# Nanobody design against a Paenibacillus acyl carrier protein

Target, an acyl carrier protein from Paenibacillus: MDQNHLYKIIRETVSLYIEEYDDDTNLLGITPVRNIIYILSDLEKGLSFVIDDFFINEVKQFSIDNLCKVIPKYLFQTANN

Starting nanobody (VHH): QVQLVESGGGLVQAGDSLRVSCAGSGFFFSDFEMGWFRQAPGKEREFVASISPDGSTDYADSVRGRFTISRDNAESMMYLQMNSLKPEDTAVYYCAARIILLRGGRRLVFLDYWGQGTQVTVSS

Computed backbone of the complex, before any changes:
């Protein structure tokens, strides 16, 4: 997985819902949870991975940095999970 | 950074009342189901009370009628009013914030945050 490409995808997705942020900002502190859910749903569809309890527990903070670190670990899972 | 900070614990006598508080920061407080749990020495943590975003409440049988949970979304505060305290209520009281999602009929614990606790001690 190309990290620069993943960062671009995540930033573009976040920007649909949130105007101002840094890559290390915990998005829970600056937007309602419904936008976090929308962002994750869009990423799930666009990257063809499945969000499960293990993913949620591993992210810890919902920043672009953390999403970019954790998502690649889940891209190798089958889509039927 | 998400934080939950409990306060208001202390030493009281059986029959007394006490109010504990939980301050939330770093998240939109009104989105979360909020709750109180407690853990006595040598025992497992147990549910005490919860309050949903719409204000609906639930209580453990052991505290129903004596404890009242409430929230102030504008101040990002949750409270537990504890009346008619018993020695059995002695525990560390924890504040919790939770979002649960249903995905394809499965219950997913999306977010699950905890405070560090406040000690309540009820002497006989």

Residues are numbered sequentially along each chain, without an antibody numbering scheme. The site on the target was a largely helical, hydrophobic surface formed by L28, V33, I36, I37, L40, I51, I56 and F62. It was bordered by the G29–P32 turn, by N26 and K60, and by the acidic residues E44, D52 and D53.

In the starting binder, CDR1 placed F28 against the target's turn and D31 and F32 against target V33. From CDR3, L101, F110, L111 and Y113 covered the hydrophobic surface, L108 rested on target D53, and R103 formed a salt bridge with target E44.

Every structure and effect described here came from computer prediction, and none was measured.

## CDR1 and the target's L28–V33 stretch

Trial 1 made F28T/R106G, and predicted affinity fell. Binder F28 had lain against target I30, T31 and P32, while R106 only grazed target D53. The variant could not be placed reliably on the target. Loss of the aromatic ring was a plausible cause, although glycine could also have loosened CDR3. The starting design remained the current lead.

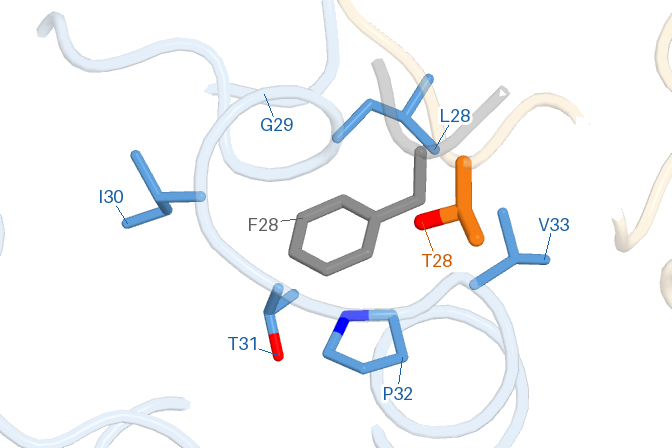
F28T beside target I30, T31 and P32, with the old side chain in gray, the new one in orange and target residues in blue. In every panel, a dashed line is a polar contact in that particular model; the discussion ignores those that don't recur across predictions.

With D31E/F32W/I99L in trial 2, predicted affinity rose sharply, and the variant became the current lead. Binder E31 kept the hydrogen bond to the backbone of target V33 and also reached P32. Binder W32 met target L28 instead of V33, and L99 touched both, where isoleucine had made no steady contact. The pose shifted, moving binder F110 off target I37 and L40 and onto L28. Better coverage of the target's L28/V33 patch probably helped, but no single replacement could be credited.

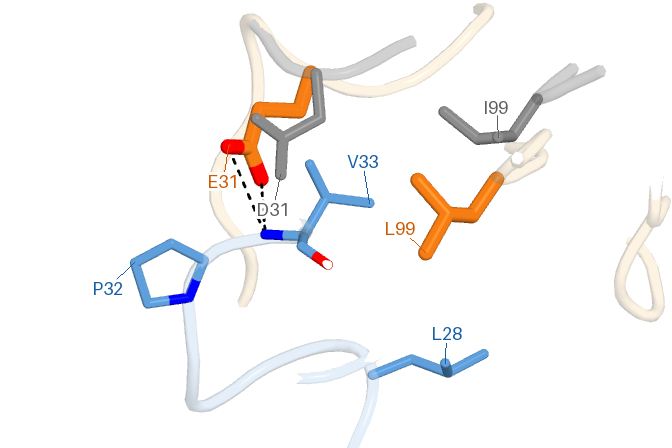
D31E and I99L with target L28, P32 and V33.

Trial 3, F28Y/S56T, had a positive predicted effect, and both replacements were kept. Binder Y28 sat against target T31 and P32 just as phenylalanine had, and binder position 56, in CDR2, made no lasting contact before or after. The contacts did not explain the gain.

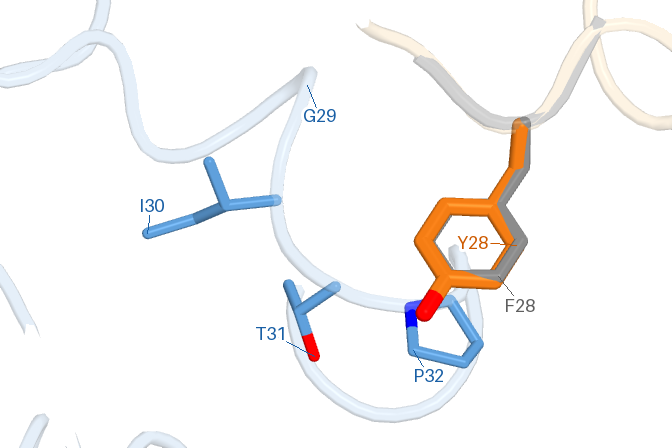
F28Y with target G29, I30, T31 and P32.

## CDR3 over the hydrophobic surface

Trial 4 introduced R103I/L108F/F110V, and predicted affinity decreased greatly. Binder I103 gave up the salt bridge to target E44, which binder R106 took over, and F108 spread onto target I51 and D53. Binder V110 still met target I56 and F62 but no longer reached L28, and binder Y113 lost a hydrogen bond to target N26. Valine may have been too short to span the surface, though its effect was not isolated. The variant was dropped.

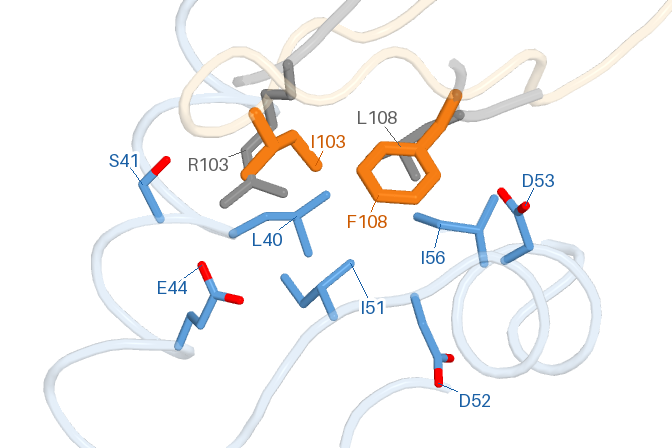
L108F and R103I with target L40, E44, I51, D52, D53 and I56.

In trial 5, L99I alone was predicted to diminish binding severely, so leucine stayed. Binder L99 had rested on target V33, and restoring the original isoleucine left no dependable pose. The two side chains are equally large and similarly hydrophobic, which pointed to shape: isoleucine branches next to the backbone and probably fitted this arrangement less well.

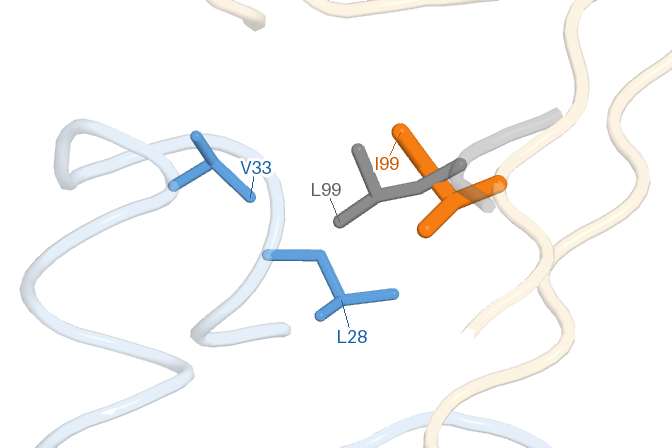
L99I laid onto the earlier design's pose, with target L28 and V33.

Trial 6 combined Y28N/L108I/V109I, with a strongly negative predicted effect. Binder Y28 had covered target T31 and P32, L108 had contacted target D52 and I56, and V109 had only brushed that isoleucine. The variant's placement was uncertain, and it was discarded. Either the lost ring or the altered branching in CDR3 could have been responsible.

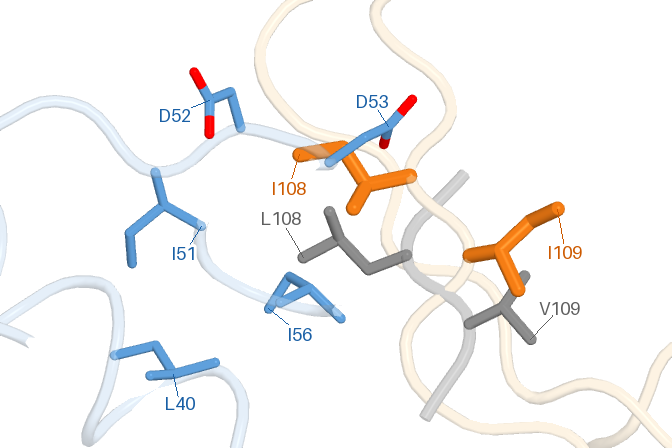
L108I and V109I with target I51, D52, D53 and I56.

After I100V in trial 7, predicted affinity increased, and V100 joined the current lead. Neither side chain made steady contact with the target, so any benefit was presumably indirect, perhaps through the way CDR3 held the neighbouring L99 and L101.

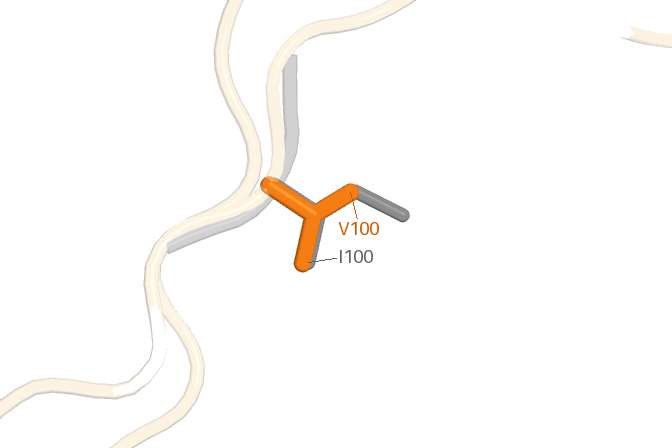
I100V, with no target residue close enough to be drawn.

## The two loops, from the turn to the acidic edge

Trial 8 tested F27Y/L108E, and predicted affinity fell steeply. Binder F27 had only skimmed target G29, whereas L108 had lain against target D52, D53 and I56. No reliable pose emerged, and neither replacement was kept. Repulsion between the new glutamate and the target's aspartates was a reasonable, unproven explanation.

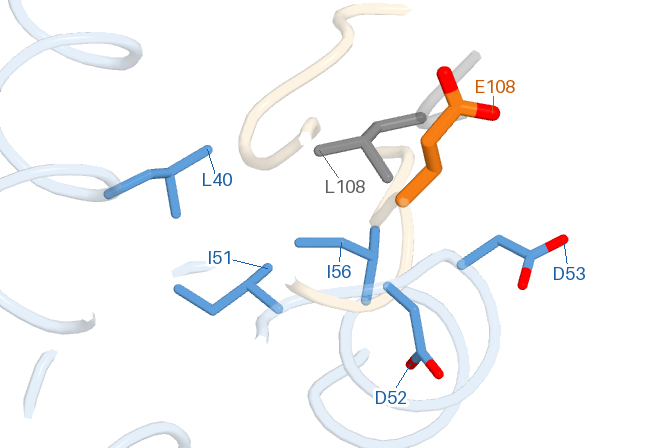
L108E laid onto the earlier design's pose, with target D52, D53 and I56.

Y28T/L101E/L111H, in trial 9, was predicted to diminish binding greatly and was set aside. Binder Y28 had met target T31 and P32, L101 had met target V33 and I37, and L111 had leaned on target K60. The new complex could not be modelled with confidence. Burying a charge against valine and isoleucine is usually costly, but the other replacements may also have contributed.

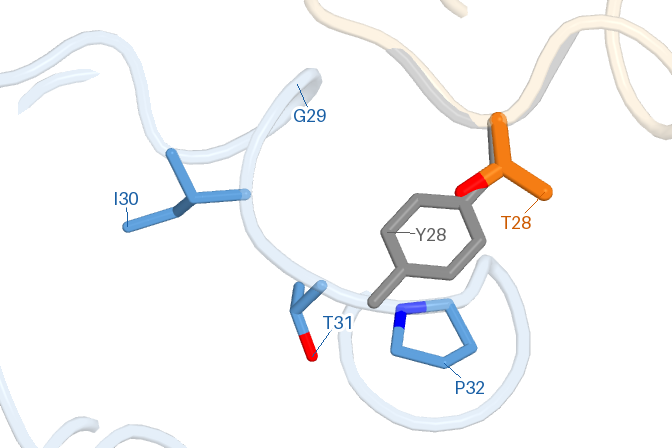
Y28T laid onto the earlier design's pose, with target G29 through P32.

For Y28L/E31K/F110L in trial 10, the predicted effect was strongly negative, leaving the current lead unchanged. The binder lost the ring facing target T31 and P32 and the ring spanning target L28, I56 and F62, and its charge beside target V33 was reversed. With no trustworthy pose and all the changes made together, these possible causes could not be separated.

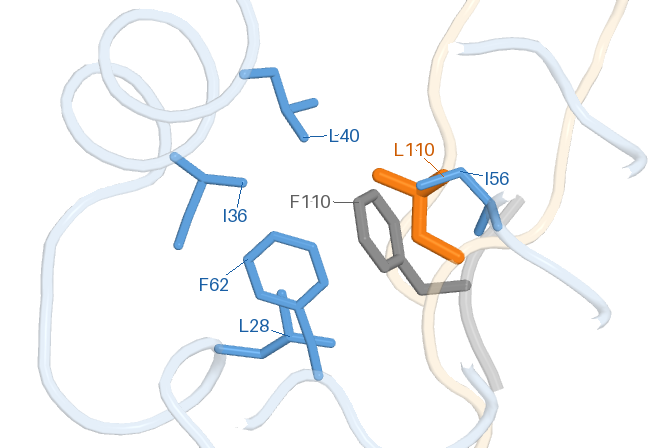
F110L laid onto the earlier design's pose, with target L28, I36, L40, I56 and F62.

## Along the target's V33–E44 helix

Trial 11, L101I/R103L/V109A, was predicted to boost binding and became the current lead. Binder I101 kept target I37 but released V33, while L103 lay along target L40, S41, E44 and I51. Binder R106 took over the salt bridge to target E44, F110 gained target I36, and A109 stayed peripheral. The loop may have profited from adding hydrophobic contact while retaining the charge pair. A similar handover had occurred in trial 4, however, so it did not guarantee a gain.

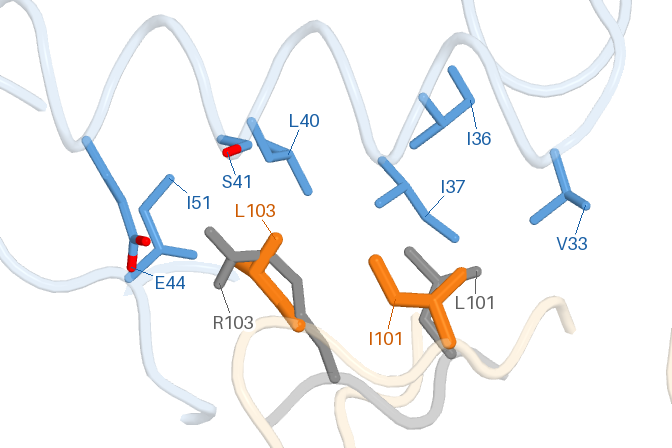
R103L and L101I with target V33, I37, L40, S41, E44 and I51.

Trial 12 made E31F/L99M/A109F, and predicted affinity decreased sharply. Binder E31 had hydrogen-bonded to the backbone of target V33, L99 had contacted that valine, and A109 had sat just within reach of target D53, I56 and N57. The variant found no convincing pose and was dropped. Disrupted contacts around target V33, or crowding by the new ring at binder position 109, could have accounted for this.

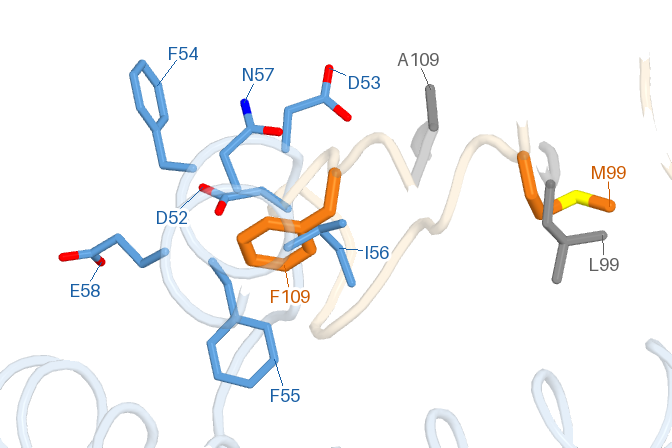
A109F and L99M laid onto the earlier design's pose, with target D52 through E58.

With G26M/Y28D/L103V in trial 13, predicted affinity fell, and the current lead stood. Binder M26, like glycine, hardly met target G29, but CDR1 rearranged its contacts: D28 took over E31's hydrogen bond to the target V33 backbone, and F27 engaged target G29, T31 and P32. Binder V103 touched target I37 and L40 but lost S41, E44 and I51. The new contacts apparently did not make up for those given up.

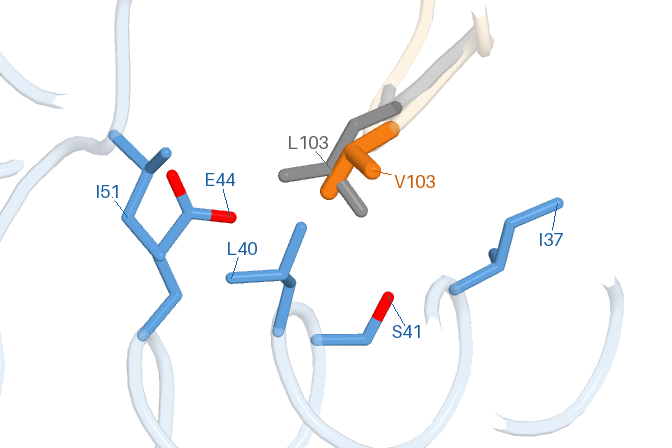
L103V with target I37, L40, S41, E44 and I51.

## Around target L28 and G29

The single replacement W32Y, in trial 14, had a negative predicted effect. Binder W32 had pressed against target L28, whereas tyrosine hydrogen-bonded to that residue's backbone. This suggested that broad nonpolar contact was worth more here than the polar bond, and tryptophan was retained.

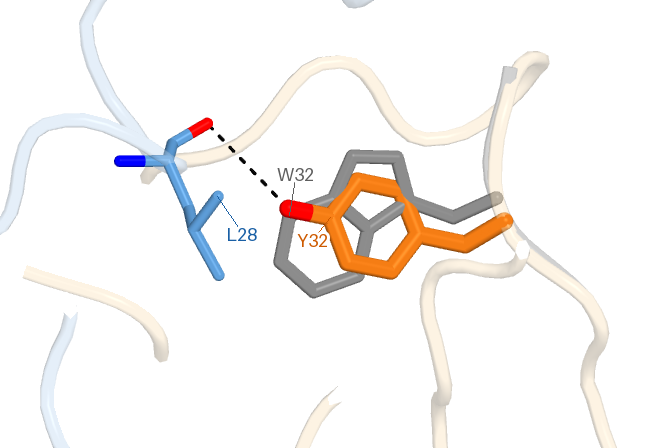
W32Y with target L28.

Trial 15 introduced G26Q/L108V/Y113F, and predicted affinity fell by a wide margin. Binder Q26 remained marginal, and V108 kept only a faint contact with target D53. Lacking the hydroxyl, binder F113 lost the hydrogen bond to target N26 and settled against target L28, K60 and Q61. The pose shifted, drawing the binder's N-terminus onto the target while I101 left target I37 and L103 left target L40 and S41. Weaker anchoring at binder position 108 or 113 may have allowed the slide. Nothing was carried forward.

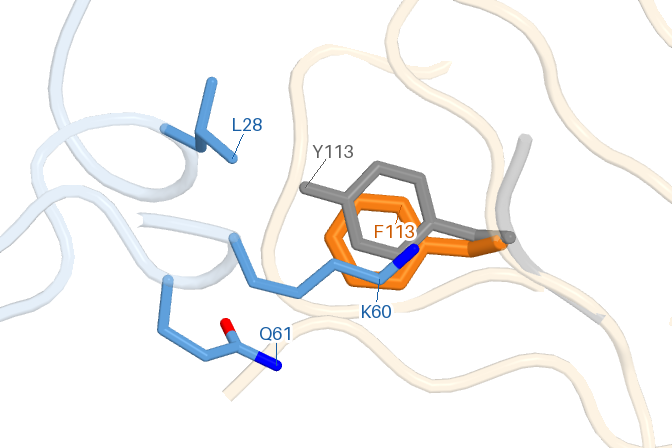
Y113F with target L28, K60 and Q61, the old binder laid onto the new pose.

In trial 16, Y28L/Y113W produced a large decrease in predicted affinity and was discarded. Binder L28 preserved the contacts with target T31 and P32. Binder W113 exchanged the hydrogen bond to target N26 for contact with target L28, and F110 lost target I36. The missing hydrogen bond echoed trials 4 and 15, although leucine may also have been a poor substitute for the CDR1 ring.

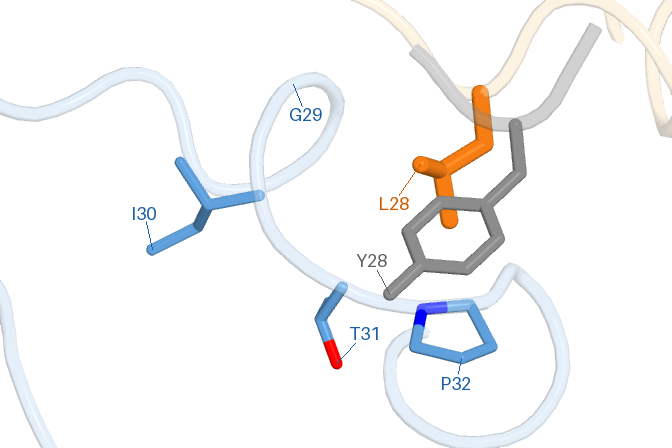
Y28L with target G29, I30, T31 and P32.

Trial 17, G26H/I101M, was predicted to diminish binding and was not kept. Binder H26 only brushed target G29. Binder M101 reached target V33 and I36 as well as I37, while F110 lost target I36. Binder L108 gained target I51, and the A109 backbone hydrogen-bonded to target D53. Methionine may have competed with F110 for space, but the contacts offered no clear explanation.

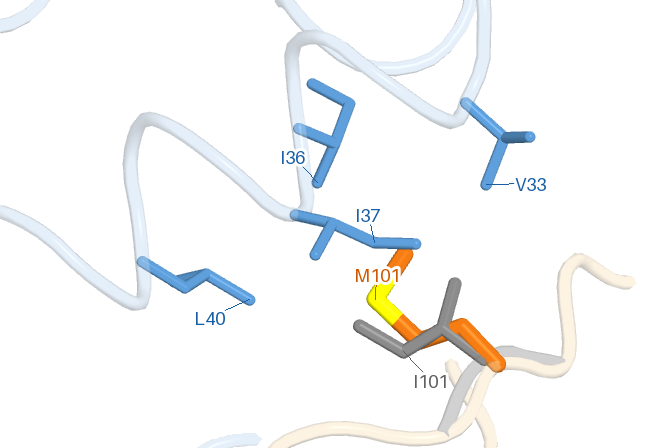
I101M with target V33, I36, I37 and L40.

## The interface as a whole

The best design was the one from trial 11. It carried F28Y/D31E/F32W/S56T/I99L/I100V/L101I/R103L/V109A, had a confidently modelled interface, and far exceeded the start in predicted affinity.

Final nanobody: QVQLVESGGGLVQAGDSLRVSCAGSGFYFSEWEMGWFRQAPGKEREFVASISPDGTTDYADSVRGRFTISRDNAESMMYLQMNSLKPEDTAVYYCAARLVILLGGRRLAFLDYWGQGTQVTVSS

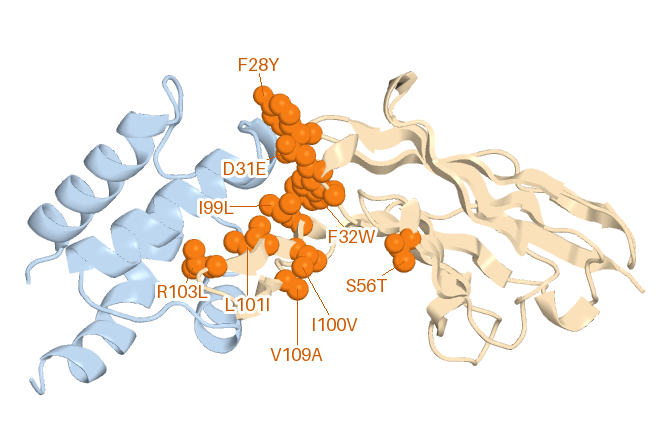
The whole final complex, with the target in pale blue, the binder in pale orange and side chains that differ from the start as orange spheres.

In CDR1, the predictions favored an aromatic ring at binder position 28 against target T31 and P32, glutamate at 31 bonding to the target V33 backbone, and tryptophan at 32 on target L28. In CDR3, they favored a run of aliphatic side chains: L99 on target V33, I101 on target I37, L103 around target L40 and I51, and L108 beside target I56. Binder F110 spanned target L28, I36, I56 and F62, while R106 paired with target E44 and Y113 hydrogen-bonded to target N26.

Only the preferences for binder W32, L99 and the noncontacting V100 rested on single replacements; the others were inferred from combinations. The predictions argued most directly against isoleucine at binder position 99 and tyrosine at 32. More tentatively, they disfavored removing the rings at 28 or 110, placing acids at 101 or 108, and giving up the Y113 hydrogen bond. Overall, they favored closely fitted hydrophobic side chains with polar anchors at the edges, and extra contact alone was no assurance of higher predicted affinity.